The target is an anti-sigma factor antagonist from Streptomyces.

Target sequence: MTIHQPQPATPGPLPVNAPHGDFDEDTLPPLEIRIREAVNTHGGLILDAGNITFGDSTFLHLLLATHQQADLRIAAPSPAVTRLISIVGADQVLSIHPTVEAALHG

Starting nanobody, numbered sequentially along its chain: ELQLVESGGGLVQAGGSLTVSCAASGRTSEIQLMGWSRQAPGKERELVAVIFSHGSTYYADTVKGRFTISRDNAKNTLYLQMNSLKPEDTAMYYCAAQIPSEPNYTYWGQGTQVTVSG

Structure prediction before any mutation:
């Protein structure tokens, strides 16, 4: 390792986070911590939403806030997440991808 | 049932200001979020701003710094104060609300027209 190594011109690959289960005010904090860490370290993340079975308006707020601060890509949203992000038309703002592979390419 | 009625739209010159309002009735104590979306002719509806029950807000980048969403819980009324209006803000503005017992359903109003000339 050299004494000085320049930063890449583009960010490195985004980490994939694939949470399972229900996310509401009581269950969201561990996911929120992992998202914050990914944003701080990598400038964003891919959220594999295929195994999320429920999300409420607190989860929707987390998604919108993360999108505004960082490169958030939502991949393979479950039916529950698909319905959640359609609330108030948020799906027109969020970066949504049919698969994790599609989200990796961008 | 929850009903939403928008008002306050109109014609305004570019650079001007306008406030639109949304009166909510029925089940108003259950509302967990409210928001504004807009639809210009020939375009898809787009999210403008959201206010959550805990007071946090979201603004689309195209309006951030110019628009302010607020809610008067005593009057069950949602507001959108629009400043520094541009012709591209011309649209039908729709009020939206969501309640936790119906987590997959958005209540929409019929809209109020905002036209920015100049």
């Amino acid at each position: 390792m050299t004494i000085h190594q320049p930063q890449p011109a583009t960010p490195g690959p985004l980490p994939v986070n694939a949470p399972h289960g229900d996310f509401d005010e009581d269950t969201l904090p561990p996911l929120e911590i992992r998202i914050r860490e990914a944003v701080n370290t990598h400038g964003g993340l891919i959220l594999d939403a295929g195994n999320i079975t429920f999300g409420d308006s607190t989860f929707l707020h987390l998604l919108l806030a993360t999108h505004q601060q960082a490169d958030l890509r939502i991949a393979a949203p479950s039916p529950a997440v698909t319905r959640l992000i359609s609330i108030v038309g948020a799906d027109q703002v969020l970066s949504i991808h049919p698969t994790v592979e599609a989200a990796l390419h961008g | 049932e929850l009903q939403l009625v928008e008002s306050g739209g109109g014609l305004v010159q570019a650079g001007g200001s306008l406030t639109v309002s949304c009166a909510a009735s029925g089940r108003t104590s259950e509302i967990q979020l409210m928001g504004w979306s807009r639809q210009a002719p020939g375009k898809e509806r787009e999210l403008v701003a959201v206010i959550f029950s805990h007071g946090s807000t979201y603004y689309a980048d195209t309006v951030k710094g110019r628009f302010t969403i607020s809610r008067d819980n005593a009057k069950n009324t949602l507001y959108l104060q629009m400043n520094s209006l541009k012709p591209e803000d011309t649209a039908m503005y729709y009020c939206a609300a969501q309640i936790p017992s119906e987590p997959n359903y958005t209540y929409w109003g019929q809209g109020t027209q905002v036209t920015v000339s100049g």

All structures, and all gains or losses in binding, are computed rather than measured.

Step 1. What does S56N/T106I do to the starting nanobody?

Prediction: The variant is a poorer predicted binder, so the start remains the working design. Binder S56 originally rests against target H61, while binder T106 touches target V88 and hydrogen-bonds to its backbone. Isoleucine lacks threonine's hydroxyl, which may matter, but the variant cannot be placed reliably and either replacement could be responsible.

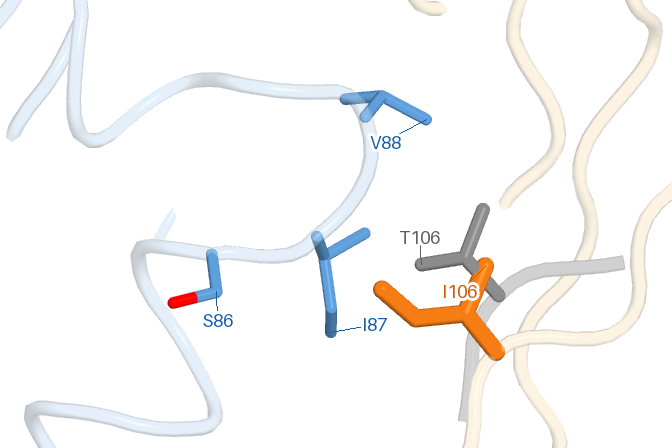
T106I beside target S86, I87 and V88, with the old side chain gray, the new one orange and target residues blue. The close-ups each come from a single predicted structure, whose polar contacts are dashed; the text follows the consensus of the predictions, so the two can differ.

Step 2. How does Q32Y/V50F fare?

Prediction: It is a far poorer predicted binder and is dropped. Binder Q32 hydrogen-bonds to target S57, and binder V50 just grazes target V88. Two added rings might crowd the interface, though there is no dependable model of the variant to confirm this.

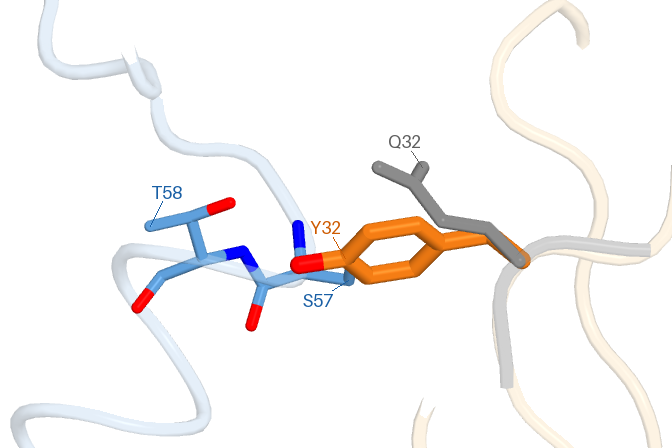
Q32Y near target S57 and T58, with the variant laid onto the earlier design's pose.

Step 3. What follows from L33Y/Y59D?

Prediction: This pair gives a much poorer predicted binder and is discarded. Binder L33 makes a hydrophobic contact with target V88, and the backbone of binder Y59 hydrogen-bonds to target Q68. The new contacts are uncertain. Tyrosine may fit badly against the valine, or aspartate may unsettle the backbone that makes the bond.

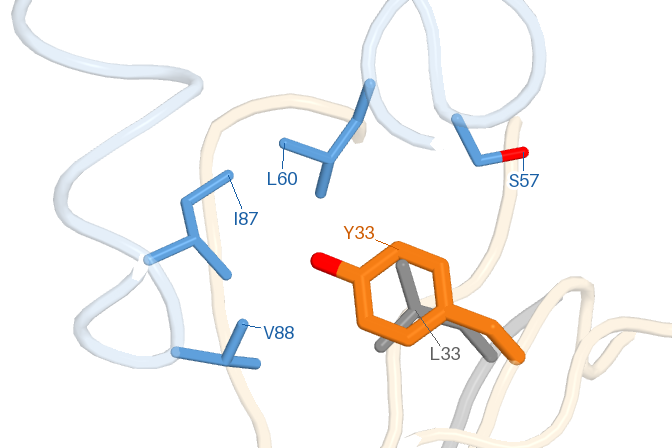
L33Y with target S57, L60, I87 and V88.

Step 4. How does P103V/T106R compare with the working design?

Prediction: It is a poorer predicted binder and is not kept. Binder P103 only brushes target I87, but proline may help shape the CDR3 loop. Arginine at binder position 106 would bring a long, charged side chain near hydrophobic target V88. Both explanations are tentative, since the variant's placement is unresolved.

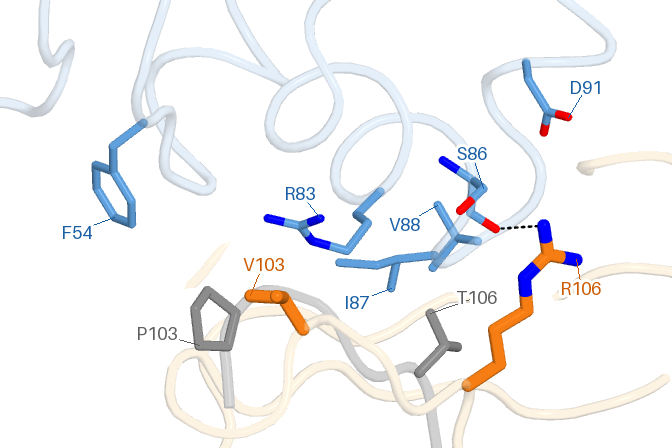
P103V/T106R near target R83, S86, I87 and V88.

Step 5. What is the effect of F52I alone?

Prediction: The result is a poorer predicted binder, so phenylalanine stays. Binder F52 lies against target S57 and H61, whereas isoleucine keeps only H61. Contacts shift elsewhere too: binder E44 gains a hydrogen bond to target Q92, but binder T106 lets go of target V88. The flat ring probably covers this stretch of helix better than a smaller, branched side chain.

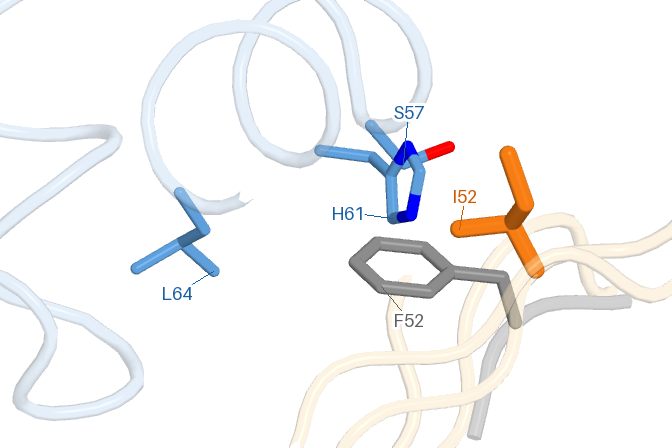
F52I with target S57, H61 and L64.

Step 6. What happens with F52Y/Y59F?

Prediction: The variant is a poorer predicted binder and is set aside. It adds a hydroxyl to the ring facing target S57 and H61, and removes one from the residue whose backbone meets target Q68. The added hydroxyl may be costly to bury, but no trustworthy pose emerges and the two effects cannot be separated.

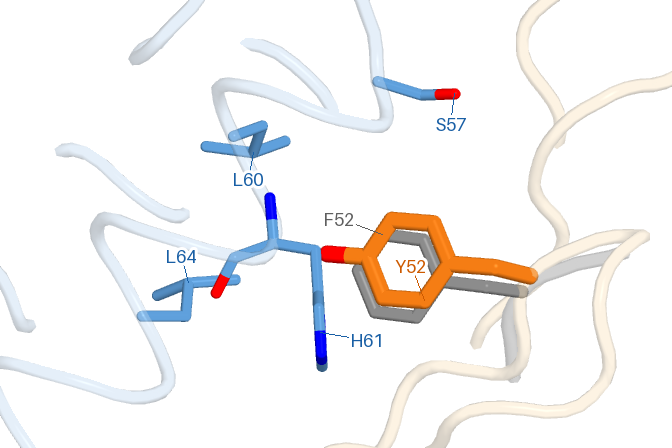
F52Y with target S57, L60, H61 and L64.

Step 7. What does F52K/P103L do?

Prediction: A far poorer predicted binder results, and the working design stands. Lysine puts a flexible, charged chain in place of the ring against target S57 and H61, while leucine removes a proline near target I87. Lost aromatic packing would agree with step 5, although the new contacts are unknown.

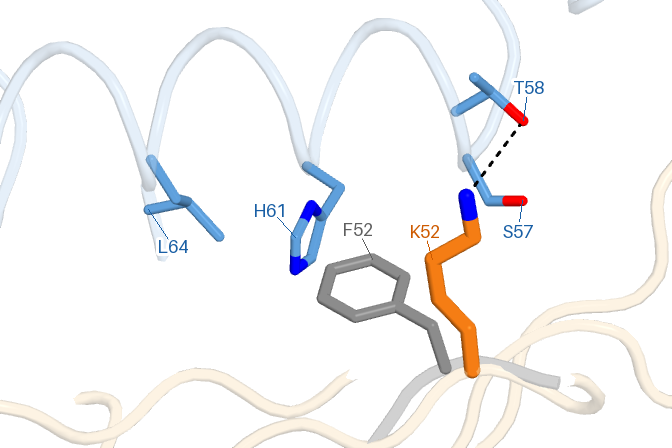
F52K with target S57, T58, H61 and L64.

Step 8. How does N104Y/T106H turn out?

Prediction: It is a poorer predicted binder and is dropped. Binder N104 hydrogen-bonds to target R83. Tyrosine gives up that bond, instead touching target F54, A80, R83 and L84 and bonding to the backbone of G55. Binder H106 lies against target I87 and V88 without threonine's backbone bond, and binder S56 loses target H61. The broader contact may fail to repay the lost interactions.

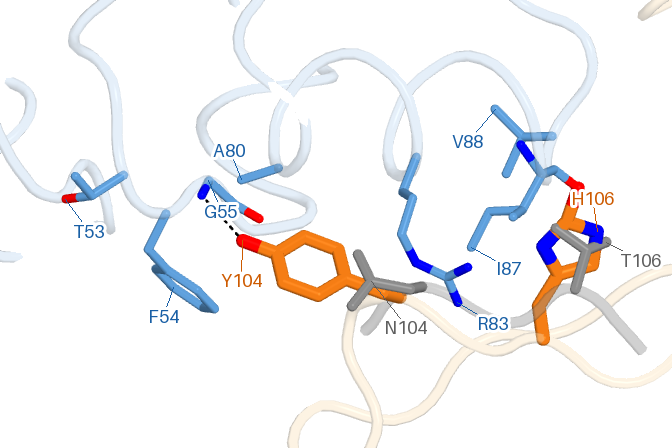
N104Y/T106H with target F54, G55, A80, R83, I87 and V88.

Step 9. What comes of Q32E/Q98W?

Prediction: This is a better predicted binder and becomes the working design. Binder E32 keeps the hydrogen bond to target S57, and binder W98, like the glutamine before it, sits against target I87. Binder F52 now also reaches target L60, while binder T106 loses its bond to target V88. Tryptophan's broad nonpolar face plausibly suits isoleucine, and a carboxylate accepts hydrogen bonds well, but neither replacement is tested alone.

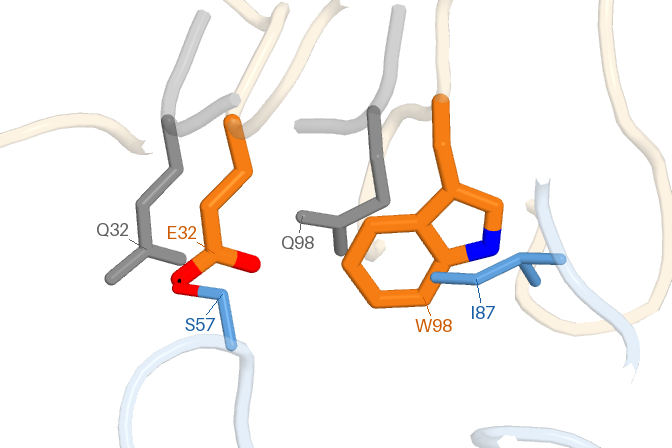
Q32E/Q98W with target S57 and I87.

Step 10. How does the working design respond to P103Q/T106L?

Prediction: The variant is a much poorer predicted binder and is discarded. Binder P103 and T106 now only skim the target around I87, and the variant has no reliable pose, so contacts do not explain so large a loss. A change in loop shape is one possibility.

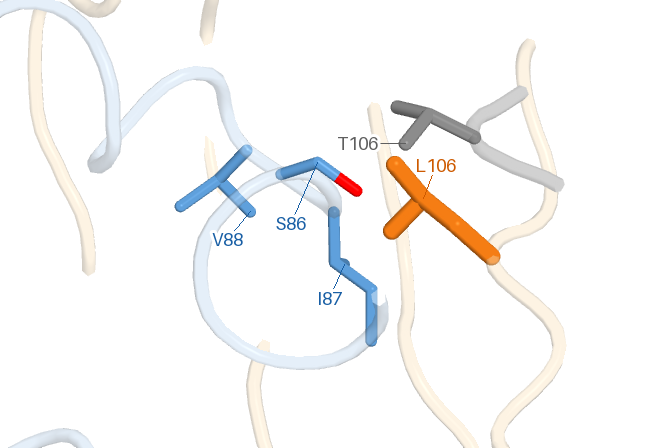
T106L beside target S86, I87 and V88.

Step 11. What is the effect of H54N?

Prediction: It is about as good a predicted binder, and histidine is retained. Binder H54 makes only glancing contact with target E25, and asparagine finds no steady partner. This position probably contributes little with either residue.

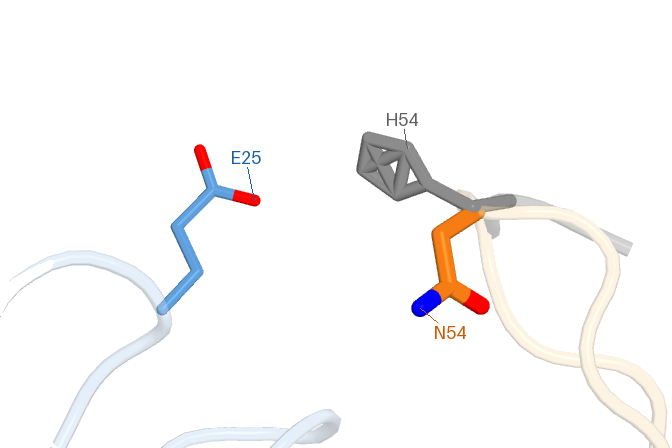
H54N near target E25.

Step 12. How does Y58F/T106S compare?

Prediction: Predicted binding is essentially unchanged, so neither replacement is adopted. Binder F58 keeps tyrosine's contacts with target L64 and Q68 and adds V93, while binder S106 hydrogen-bonds to the backbone of target V88. Against that, binder F52 loses target L60 and binder D61 loses its bond to target Q68. Gains and losses may cancel, and the tyrosine hydroxyl appears dispensable.

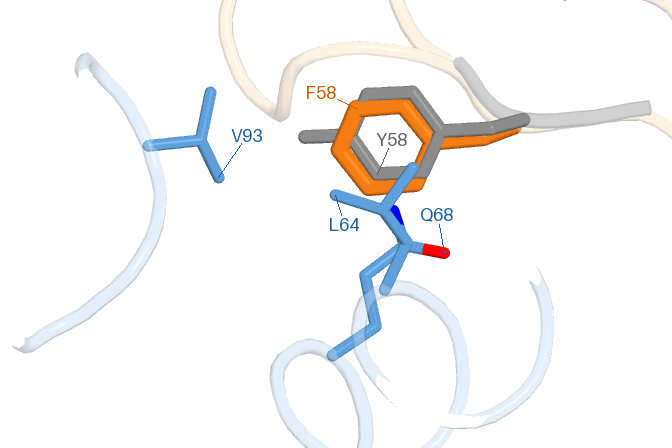
Y58F with target L64, Q68 and V93.

Step 13. What happens with Y58A?

Prediction: Alanine makes a far poorer predicted binder, so tyrosine stays. The variant cannot be positioned with confidence, but a methyl group could hardly replace a ring spanning target L64 and Q68. Together with step 12, this suggests that the ring is what matters here.

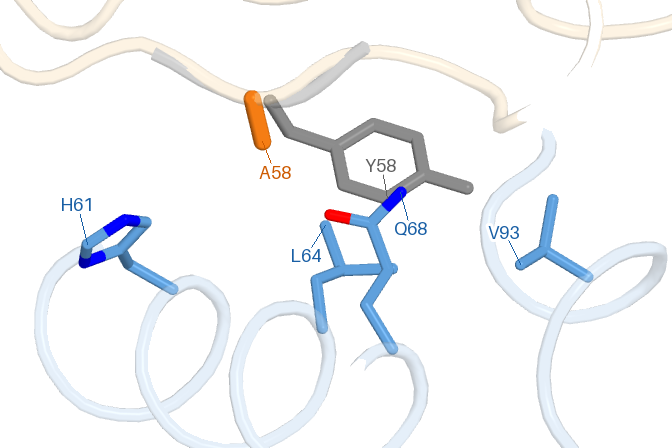
Y58A near target H61, L64, Q68 and V93, with the variant laid onto the earlier design's pose.

Step 14. What does F52L do?

Prediction: It is a far poorer predicted binder and is not kept. Binder F52 spans target S57, L60 and H61, while leucine touches only H61. New contacts, from the backbone of binder T57 to target H61 and from binder A96 to target V88, apparently do not compensate. As with isoleucine, hydrophobicity seems insufficient without the ring's shape and reach.

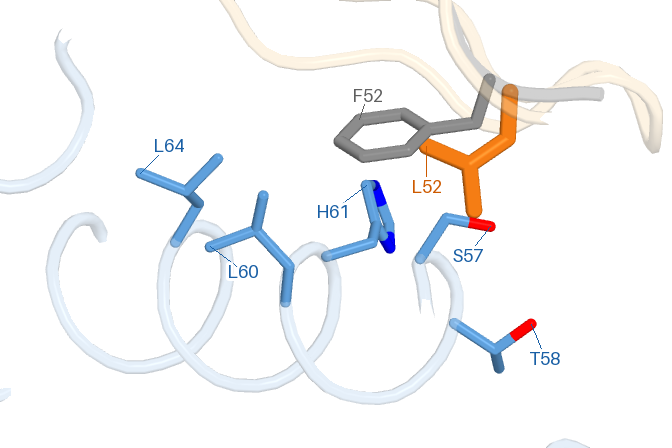
F52L with target S57, L60, H61 and L64.

Step 15. How does E32D/S56K fare?

Prediction: The pair yields a better predicted binder and is carried forward. Binder D32 keeps the hydrogen bond to target S57, and binder K56 lies against target H61 as serine does. The partners are unchanged, so they do not explain the gain. The shorter acid may lose less freedom on binding, or lysine's long chain may cover more of the histidine.

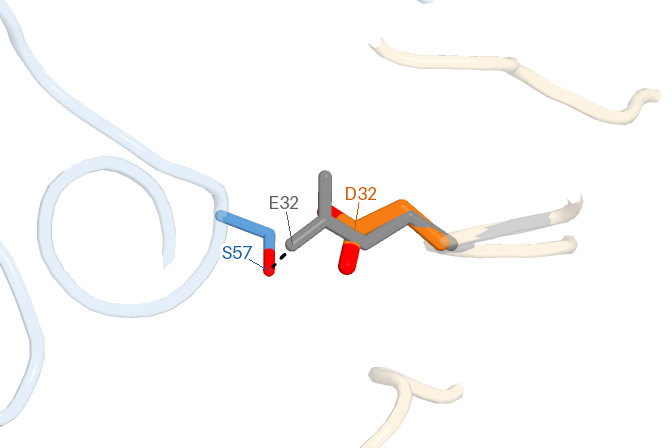
E32D beside target S57.

Step 16. What follows from N104D?

Prediction: The variant is a better predicted binder and becomes the working design. Binder N104 by now rests against target R83 without a hydrogen bond, and aspartate does the same. Its negative charge plausibly attracts the arginine, though no salt bridge is modelled. Binder L47 also gains contact with target A90, and binder T106 settles against target I87, hydrogen-bonding to its backbone.

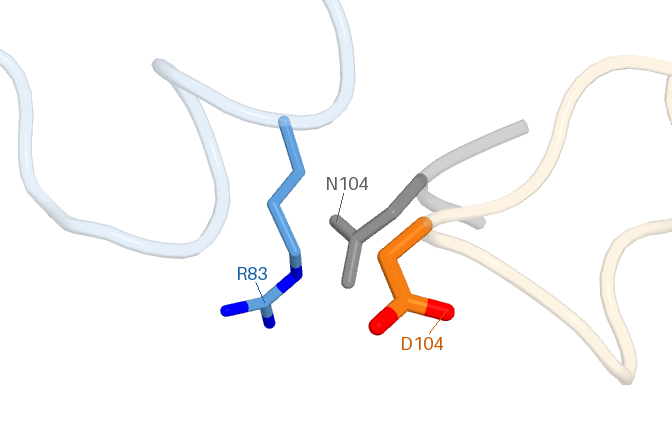
N104D beside target R83.

The best design overall carries Q32D/S56K/Q98W/N104D and is a far better predicted binder than the start, with a confidently modelled interface.

Final sequence: ELQLVESGGGLVQAGGSLTVSCAASGRTSEIDLMGWSRQAPGKERELVAVIFSHGKTYYADTVKGRFTISRDNAKNTLYLQMNSLKPEDTAMYYCAAWIPSEPDYTYWGQGTQVTVSG

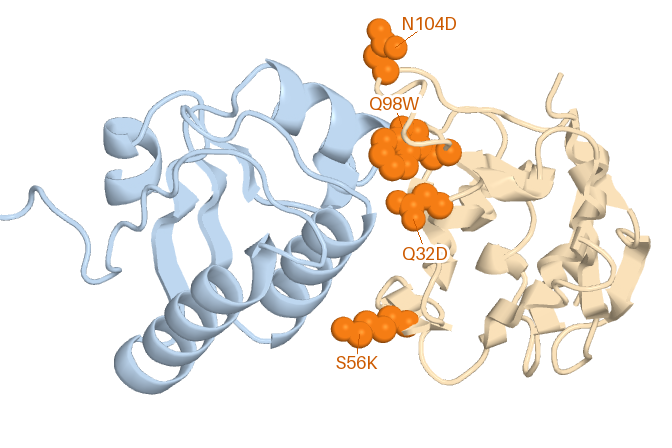
The final complex, with the target pale blue, the binder pale orange and the side chains of Q32D/S56K/Q98W/N104D as orange spheres.

Against this target, the predictions favor aromatic side chains on its helices: phenylalanine at binder position 52 across target S57, L60 and H61, and tyrosine or phenylalanine at binder position 58 against target L64 and Q68. They also favor a small acid, binder D104, beside target R83. Binder W98 on target I87, binder D32 at target S57 and binder K56 on target H61 are supported too, though only through paired replacements. The framework completes the site, with binder L47 on target V88 and A90, and binder E44 and D61 hydrogen-bonding to target Q92 and Q68 respectively.

The predictions disfavor aliphatic replacements for binder F52 and removing the ring at binder position 58. Larger residues at binder position 106 and replacements of binder P103 also merit caution: every pair containing one is a poorer predicted binder, whereas the pair with a small, hydroxyl-bearing serine at 106 is tolerated.